Biochemist: The target is an HNH domain-containing protein from Streptomyces, possibly just one domain of it: MEEAGYSCAVPTCRAMTTEIAHIEPYAKVKDHAFDNLIALCPNCHTRYDLRKDIPKASIVTYKRNLAVLNGRYSDLERRLLEEGADYPPGQWIPIHIGVRILIRNLIADGLLAEVDDFRYKITGNDLGGIKTTEFYQFTEKGREFMERWREAEPLID

The starting minibinder is: GLFDYYIPLKLGDDEIVVSIPRGEDYDYVEVTLGDLSIRVDDPEDVKVEVDEDGTKVKFTFPSGFILTVEKQ

In silico complex, binder last:
Amino acid sequence: MEEAGYSCAVPTCRAMTTEIAHIEPYAKVKDHAFDNLIALCPNCHTRYDLRKDIPKASIVTYKRNLAVLNGRYSDLERRLLEEGADYPPGQWIPIHIGVRILIRNLIADGLLAEVDDFRYKITGNDLGGIKTTEFYQFTEKGREFMERWREAEPLID
Amino acid sequence: GLFDYYIPLKLGDDEIVVSIPRGEDYDYVEVTLGDLSIRVDDPEDVKVEVDEDGTKVKFTFPSGFILTVEKQ
């Protein structure tokens, strides 16, 4: 459950009600190990087990990608990656400076960068003129990373 | 939405479009500058001020957040 952040492991679904699914059937491999388990909503569970609408290769890749995301990124960073897949390339993301530490790994990995645009100076302040806000955008590397996540492609080679 | 407000502003030779969605599904103001956009989650009663030269616009939100865009 915690692996998928309490939601369906299918990136285009993310339903909040989940159950534990076997990647390989228990009857076949006799295996309840964490590596053979994934959290899916009942609909995606049926799509995988019964309807065969979701290939096993995709489920295996989603599982591996969750390990990458959980091993590196905070909850906020993972949420930004999930939502950012739908952002147009020119969308700037306002982030309060008080939470900068929670996004530092996206920045360190080159997926997210503070905006530096020669055409415009954009600032976010309080009424007293104190800076409260920094503006970020996903880099090309970040957009490719999010696309791999959504398309069941490996996040690391 | 049905009655989105679109407010075009001039910033030098550029056009800023302020979109203020209306309805139950709207919870932000979007400020667009060509290929650039910014969403701010504070949709009501934004005050907009443009400087005399038309090169700087200031958005004051009810929360006390101030967004400033200046053409360089």

All the structures and binding effects we discuss are computed, and none has been measured.

Does the mutant with S37V and F65N weaken binding to the target?

Structural biologist: It does; predicted binding suffers. Binder position 37 hydrogen-bonds to target Gly90 and Trp92 through its backbone, which valine preserves. Binder Phe65, however, lies against target Gly124 and Thr133, and the small, polar asparagine gives up that patch. Losing the ring is the likelier cause, so the starting design stays the parent.

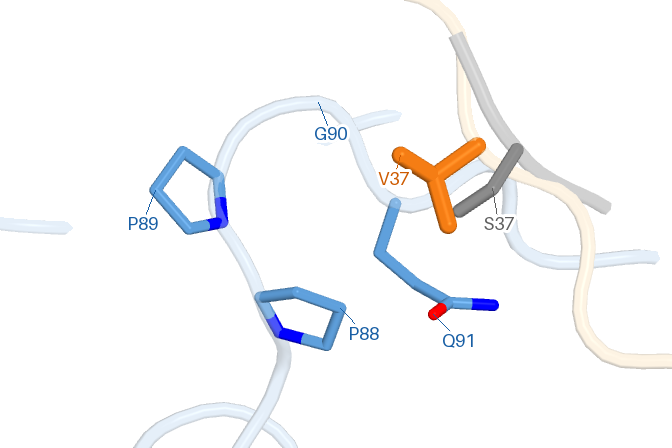
The S37V swap beside target Gly90 and Gln91, with the old side chain gray, the new one orange and target residues blue. The close-ups each come from a single predicted structure, whose polar contacts are dashed; the text goes by what most predictions agree on, which may be fewer bonds.

Biochemist: Is D35E with V69I a gain, a loss or neutral?

Structural biologist: A predicted gain, and this mutant becomes the parent. The swapped residues don't explain it: in this model binder residue 35 loses its salt bridge to target Arg119, and residue 69 leaves target Ile122 to graze Lys121. But binder Ile38 newly reaches target Pro94 and Phe135, so a better hydrophobic fit nearby may be responsible.

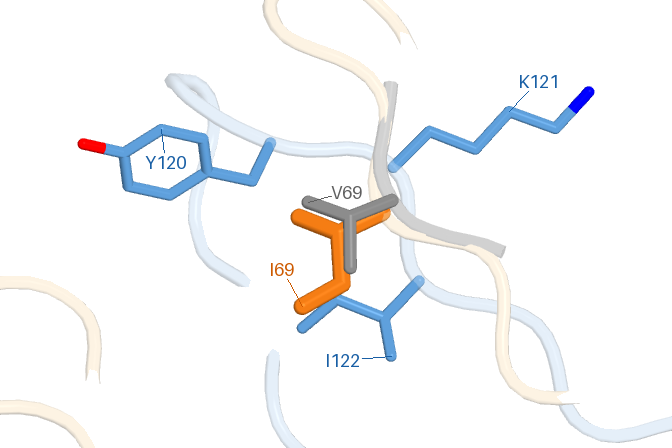
The V69I swap beside target Tyr120, Lys121 and Ile122.

Biochemist: With D14N and I69V, would the binder hold on more firmly?

Structural biologist: No, less firmly, by prediction. Binder Asp14 hydrogen-bonds to target Tyr120, whereas neutral asparagine finds no steady partner. Valine at 69 regains target Ile122, but the pose shifts. Tyr120 picks up hydrogen bonds from the binder's backbone while losing the cover of binder Leu11 and Leu33, apparently a poor trade.

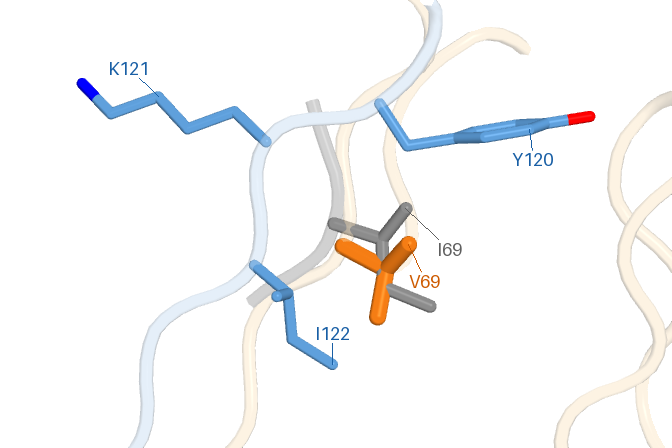
The I69V swap beside target Tyr120, Lys121 and Ile122.

Biochemist: Is I38L with L67Q expected to keep, gain or lose binding?

Structural biologist: It is likely to lose a great deal. Leucine at 38 touches the same target residues as isoleucine: Trp92, Pro94 and Phe135. Glutamine at 67 still meets Phe135 and adds a hydrogen bond to the backbone of target Thr123. I suspect that bond can't repay putting an amide where leucine covered an aromatic ring, though the changed branching at 38 may matter too.

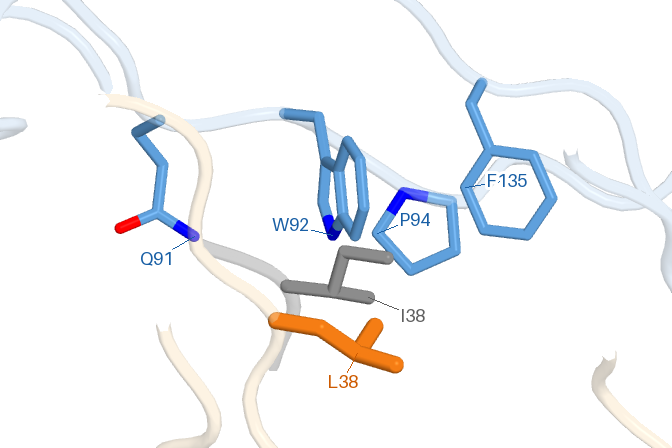
The I38L swap among target Trp92, Pro94 and Phe135.

Biochemist: Would the mutant with L67H and K71L bind better or worse than the parent?

Structural biologist: Far worse, the model says. Leucine at 71 settles against target Tyr120, which lysine only brushed, and histidine at 67 stays on target Phe135. Yet binder Gly64 loses its backbone bond to target Leu127, and binder Phe65 slips off Gly124. A rigid, polar ring at 67 may unsettle that end of the strand.

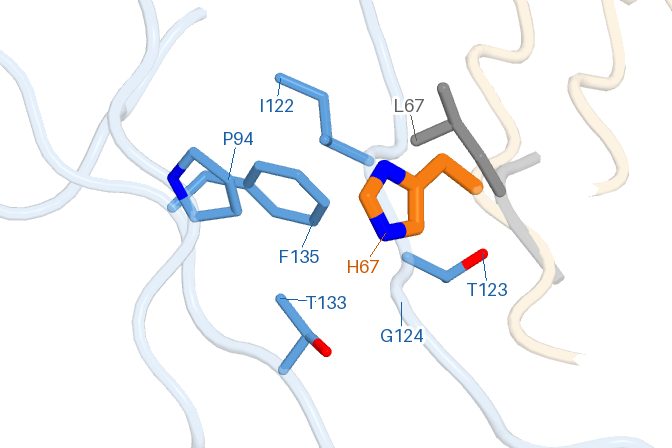
The L67H swap near target Ile122, Thr133 and Phe135.

Biochemist: Do L36T and S37Y together damage binding?

Structural biologist: They do; computed binding falls. Binder Leu36 spans target Trp92 and Tyr120, while the shorter threonine reaches only Trp92. Tyrosine at 37 keeps the backbone bonds and leans on target Pro88 and Gln91, but drops the hydrogen bond that serine makes to Gln91 in this parent. The extra bulk doesn't seem to compensate.

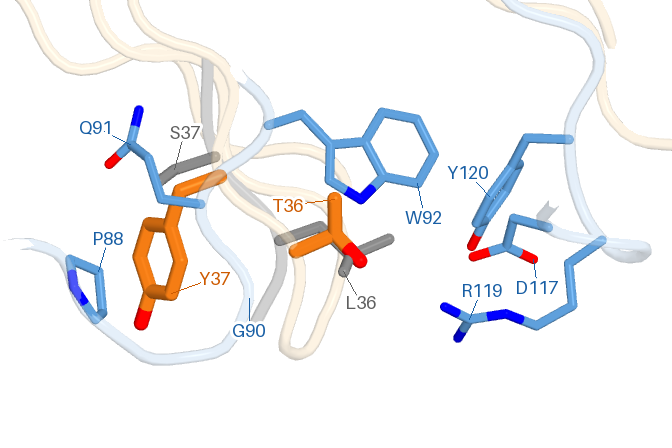
The L36T and S37Y swaps near target Pro88, Gln91, Trp92 and Tyr120.

Biochemist: How would you label S37D with F65L: gain, loss or neutral?

Structural biologist: A predicted loss. Aspartate at 37 keeps the backbone link to target Trp92 but loses the bonds to Gly90 and Gln91. Leucine at 65 covers target Gly124 without reaching Thr133, and binder Gly64 parts from Leu127. Both strands lose some grip, so either swap could be responsible.

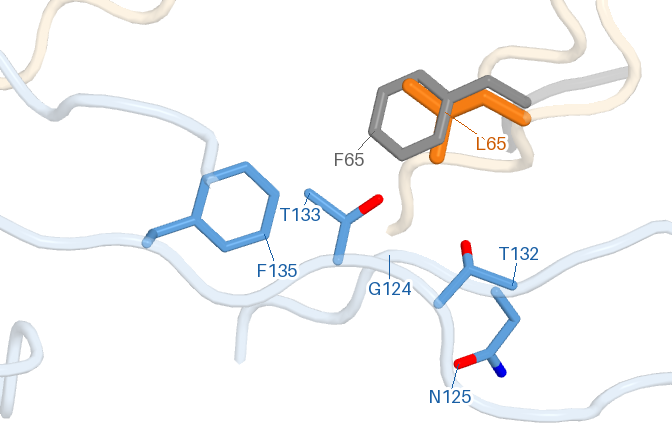
The F65L swap near target Gly124 and Thr133.

Biochemist: Would E30D and R39Y give a firmer hold?

Structural biologist: No, a looser one is predicted. Binder Glu30 just grazes target Gln91, and the shorter aspartate has no steady contact. Binder Arg39 rests along Gln91, whereas tyrosine only skims the area. Binder Ser37 also loses its backbone bond to target Gly90. Long, flexible side chains may fit this polar rim better.

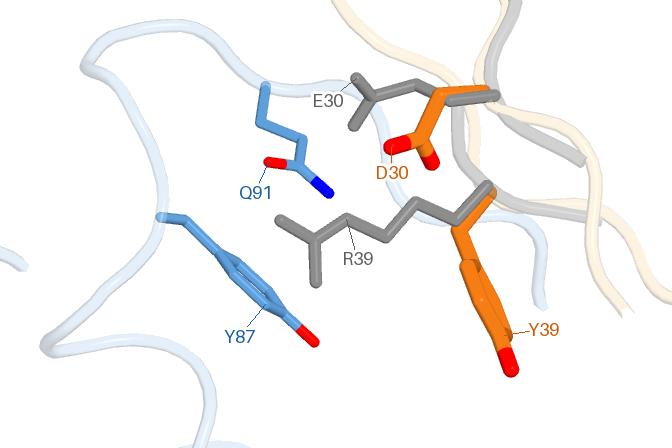
The E30D and R39Y swaps near target Tyr87 and Gln91.

Biochemist: What should I expect from G64S with Q72T: binding kept, gained or lost?

Structural biologist: Probably some binding lost. Serine at 64 touches target Leu127 but lacks glycine's backbone hydrogen bond to it. Threonine at 72 keeps the backbone pairing with target Arg119 and adds bonds to the main chain of Phe118 and Arg119. That looks helpful, so I suspect position 64, where glycine's flexibility may permit the pairing.

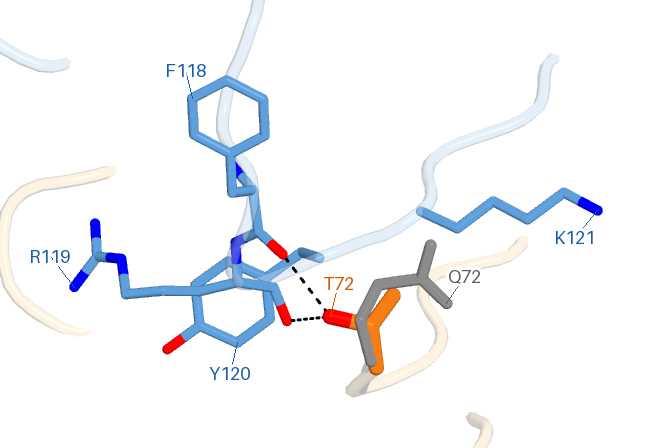
The Q72T swap beside target Phe118, Arg119, Tyr120 and Lys121.

Biochemist: Is S37T with F65L better or worse than the parent?

Structural biologist: Worse, as modelled. Threonine keeps serine's backbone bonds to target Gly90 and Trp92, though not the bond to Gln91. Leucine at 65 again misses target Thr133, and binder Gly64 again lets go of Leu127. That repetition suggests phenylalanine's broad face steadies this region, but both leucine mutants also change position 37.

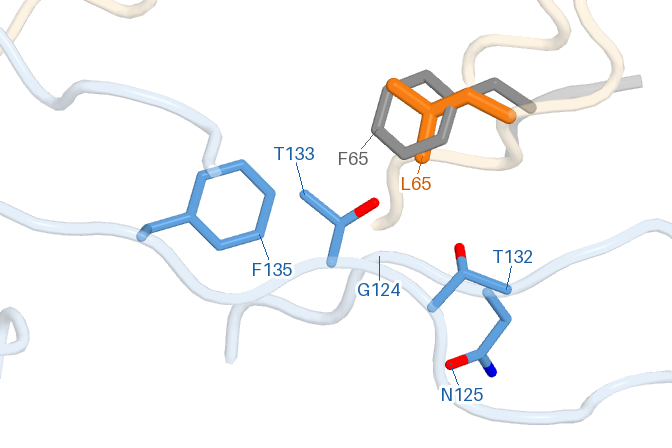
The F65L swap near target Gly124, Asn125 and Thr133.

Biochemist: Does combining I38L with K71W hurt binding?

Structural biologist: It does; predicted binding drops sharply. Tryptophan at 71 lies on target Arg119 and Tyr120, which lysine hardly reached, but binder Leu36 loses Tyr120. Leucine at 38 keeps target Trp92 and Phe135 and misses Pro94. Both I38L mutants fare badly, perhaps because beta-branched isoleucine suits a strand better, although neither isolates that swap.

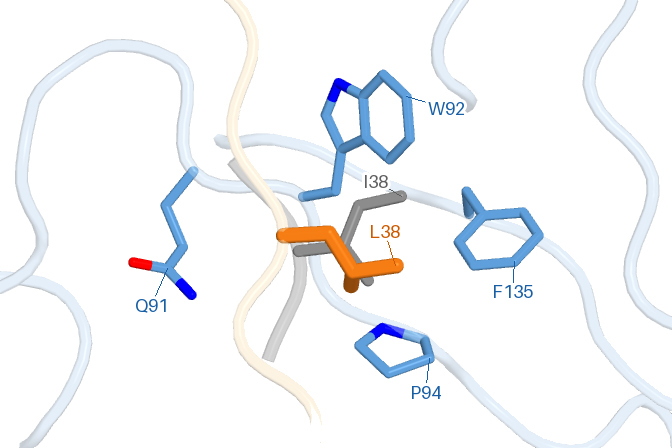
The I38L swap near target Trp92, Pro94 and Phe135.

Biochemist: Gain, loss or neutral for F3Y with L36K?

Structural biologist: A computed gain, making this the new parent. Neither residue at binder position 3 steadily touches the target. Lysine at 36 gives up leucine's contact with target Tyr120 and lies along Gly90 and Trp92, while binder Leu33 now reaches Trp92 too. Lysine's hydrocarbon stem can cover a ring while its charge stays in water, which may suit this spot, but I can't exclude a contribution from Tyr3.

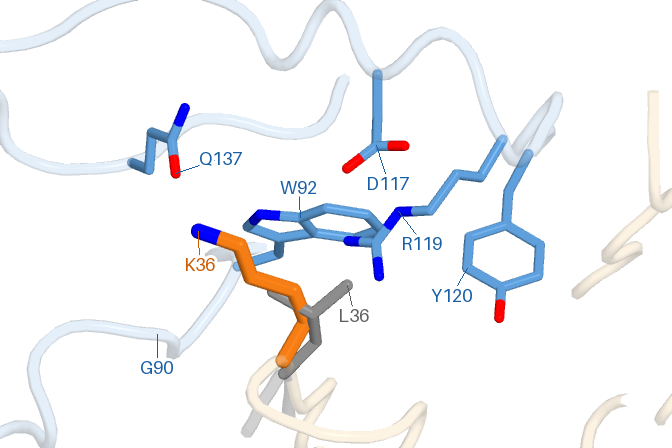
The L36K swap near target Gly90, Trp92 and Tyr120.

Biochemist: Would L33E and I69V make the binder hold more tightly?

Structural biologist: No, much less tightly in the prediction. Binder Leu33 touches target Trp92 and Tyr120; glutamate leaves Trp92 and forms a salt bridge with Arg119, which binder Glu35 held in this parent. Binder Lys36 also abandons Trp92, pairing with target Asp117 but nearing the positive Arg119. Valine at 69 keeps target Ile122 yet loses Tyr120, which isoleucine reaches here. New charge pairs seem a poor substitute for covering those rings.

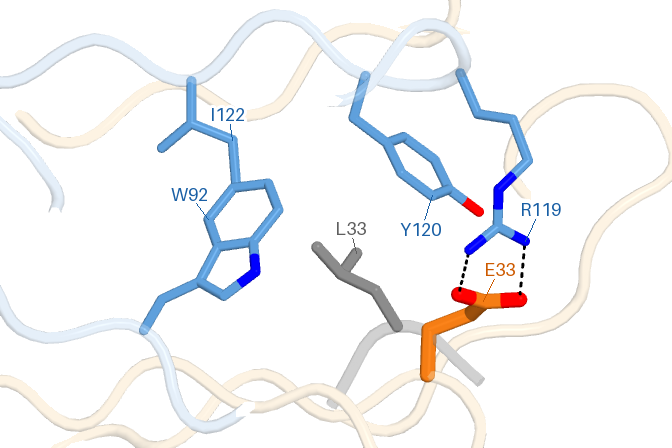
The L33E swap near target Trp92, Arg119 and Tyr120.

Biochemist: Is L33W with T68N likely to keep, gain or lose binding?

Structural biologist: Likely to lose it heavily. Tryptophan at 33 keeps leucine's partners and adds target Ile122, while asparagine at 68 keeps the backbone pairing with target Thr123 and adds another hydrogen bond to it. But binder Ile69 loses Tyr120, Lys36 loses Gly90 and Gly64 loses Leu127. Tryptophan may crowd the interface, or asparagine may support the strand less well than threonine.

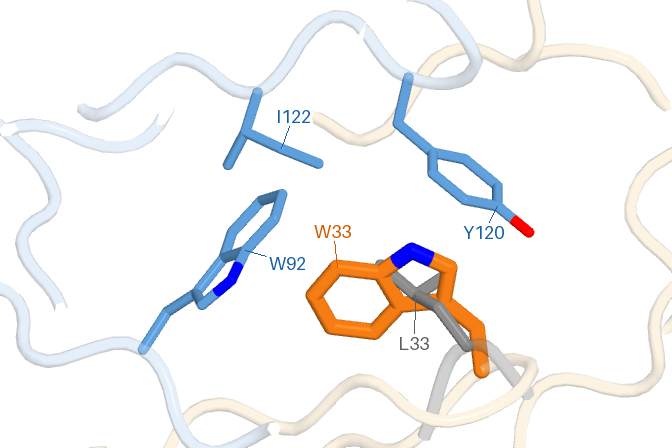
The L33W swap among target Trp92, Tyr120 and Ile122.

Biochemist: Would F65M with T68Y bind better or worse than the parent?

Structural biologist: Far worse, by prediction. In the parent, binder Phe65 covers target Gly124 and Thr133, and Thr68 pairs with the backbone of target Thr123. The mutant can't be placed reliably on the target, so there are no new contacts to interpret. Both swaps alter the main pairing strand, which may be why.

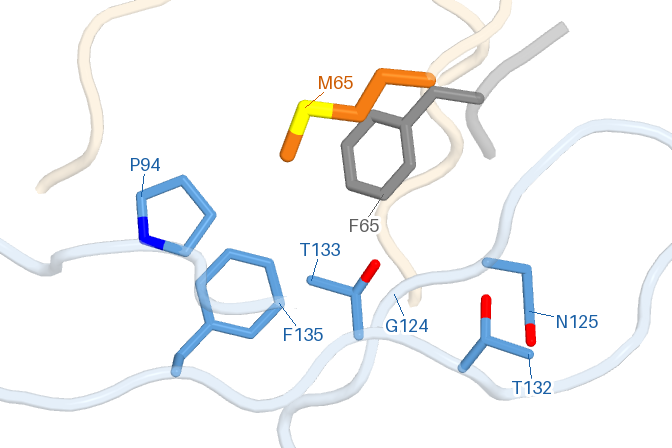
The F65M swap near target Gly124, Thr133 and Phe135.

Biochemist: Do I7E and P8T damage binding?

Structural biologist: They don't; predicted binding is about level, and the parent stays. Both positions lie in the binder's first strand and make no steady target contact before or after. Binder Ile38 regains target Pro94 while Leu33 loses Trp92, with little apparent net effect.

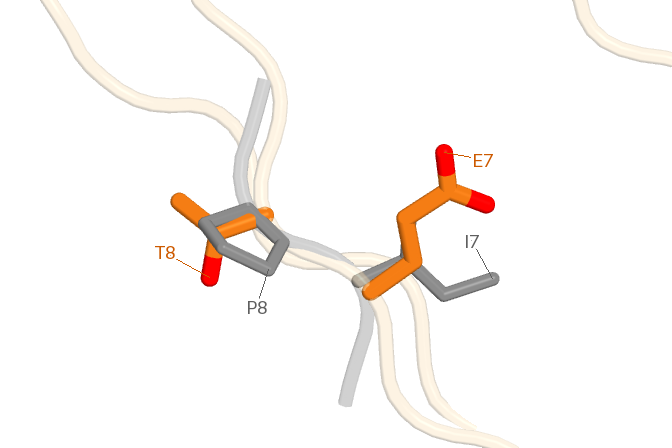
The I7E and P8T swaps, with no target residue close enough to draw.

Biochemist: Which design comes out best overall?

Structural biologist: The one carrying F3Y, D35E, L36K and V69I, which has a confidently modelled interface and is predicted to bind better than the start: GLYDYYIPLKLGDDEIVVSIPRGEDYDYVEVTLGEKSIRVDDPEDVKVEVDEDGTKVKFTFPSGFILTIEKQ

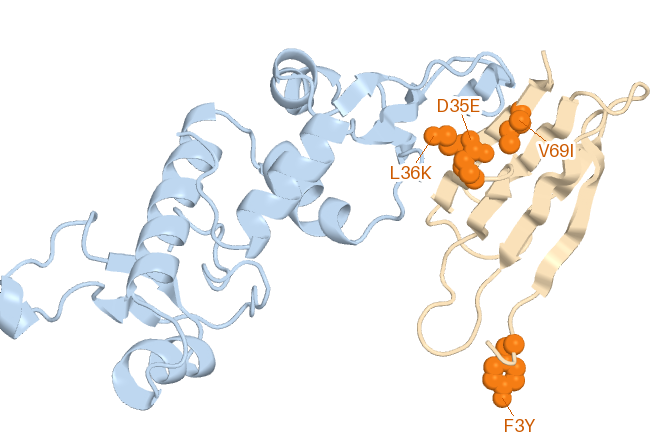
The whole final complex, with the target pale blue, the binder pale orange and the side chains that differ from the start as orange spheres.

Biochemist: What does this target want from a binder?

Structural biologist: The predictions favor backbone pairing at two edges. Binder Gly64, Ile66, Thr68, Glu70 and Gln72 run along target residues 119 to 127, while binder Ser37 bonds to Gly90 and Trp92. Glycine at 64, threonine at 68 and serine at 37 appear worth keeping.

Between those edges, they favor well-fitted hydrophobic side chains: binder Phe65 over target Gly124 and Thr133, Leu67 on Phe135, Ile38 on Trp92 and Phe135, Leu33 on Trp92 and Tyr120, and Ile69 on Tyr120 and Ile122. Around the rim, binder Leu11 and Asp14 engage target Tyr120, Glu35 pairs with Arg119, and Lys36 lies along Trp92.

They disfavor polar residues at binder position 67, a charge or a bulky ring at 33, leucine at 38, large hydrophobic residues at 71 and giving up the ring at 65. Since the swaps come in pairs, each assignment is an inference, but extra hydrogen bonds and salt bridges repeatedly fail to make up for lost packing or backbone pairing in these models.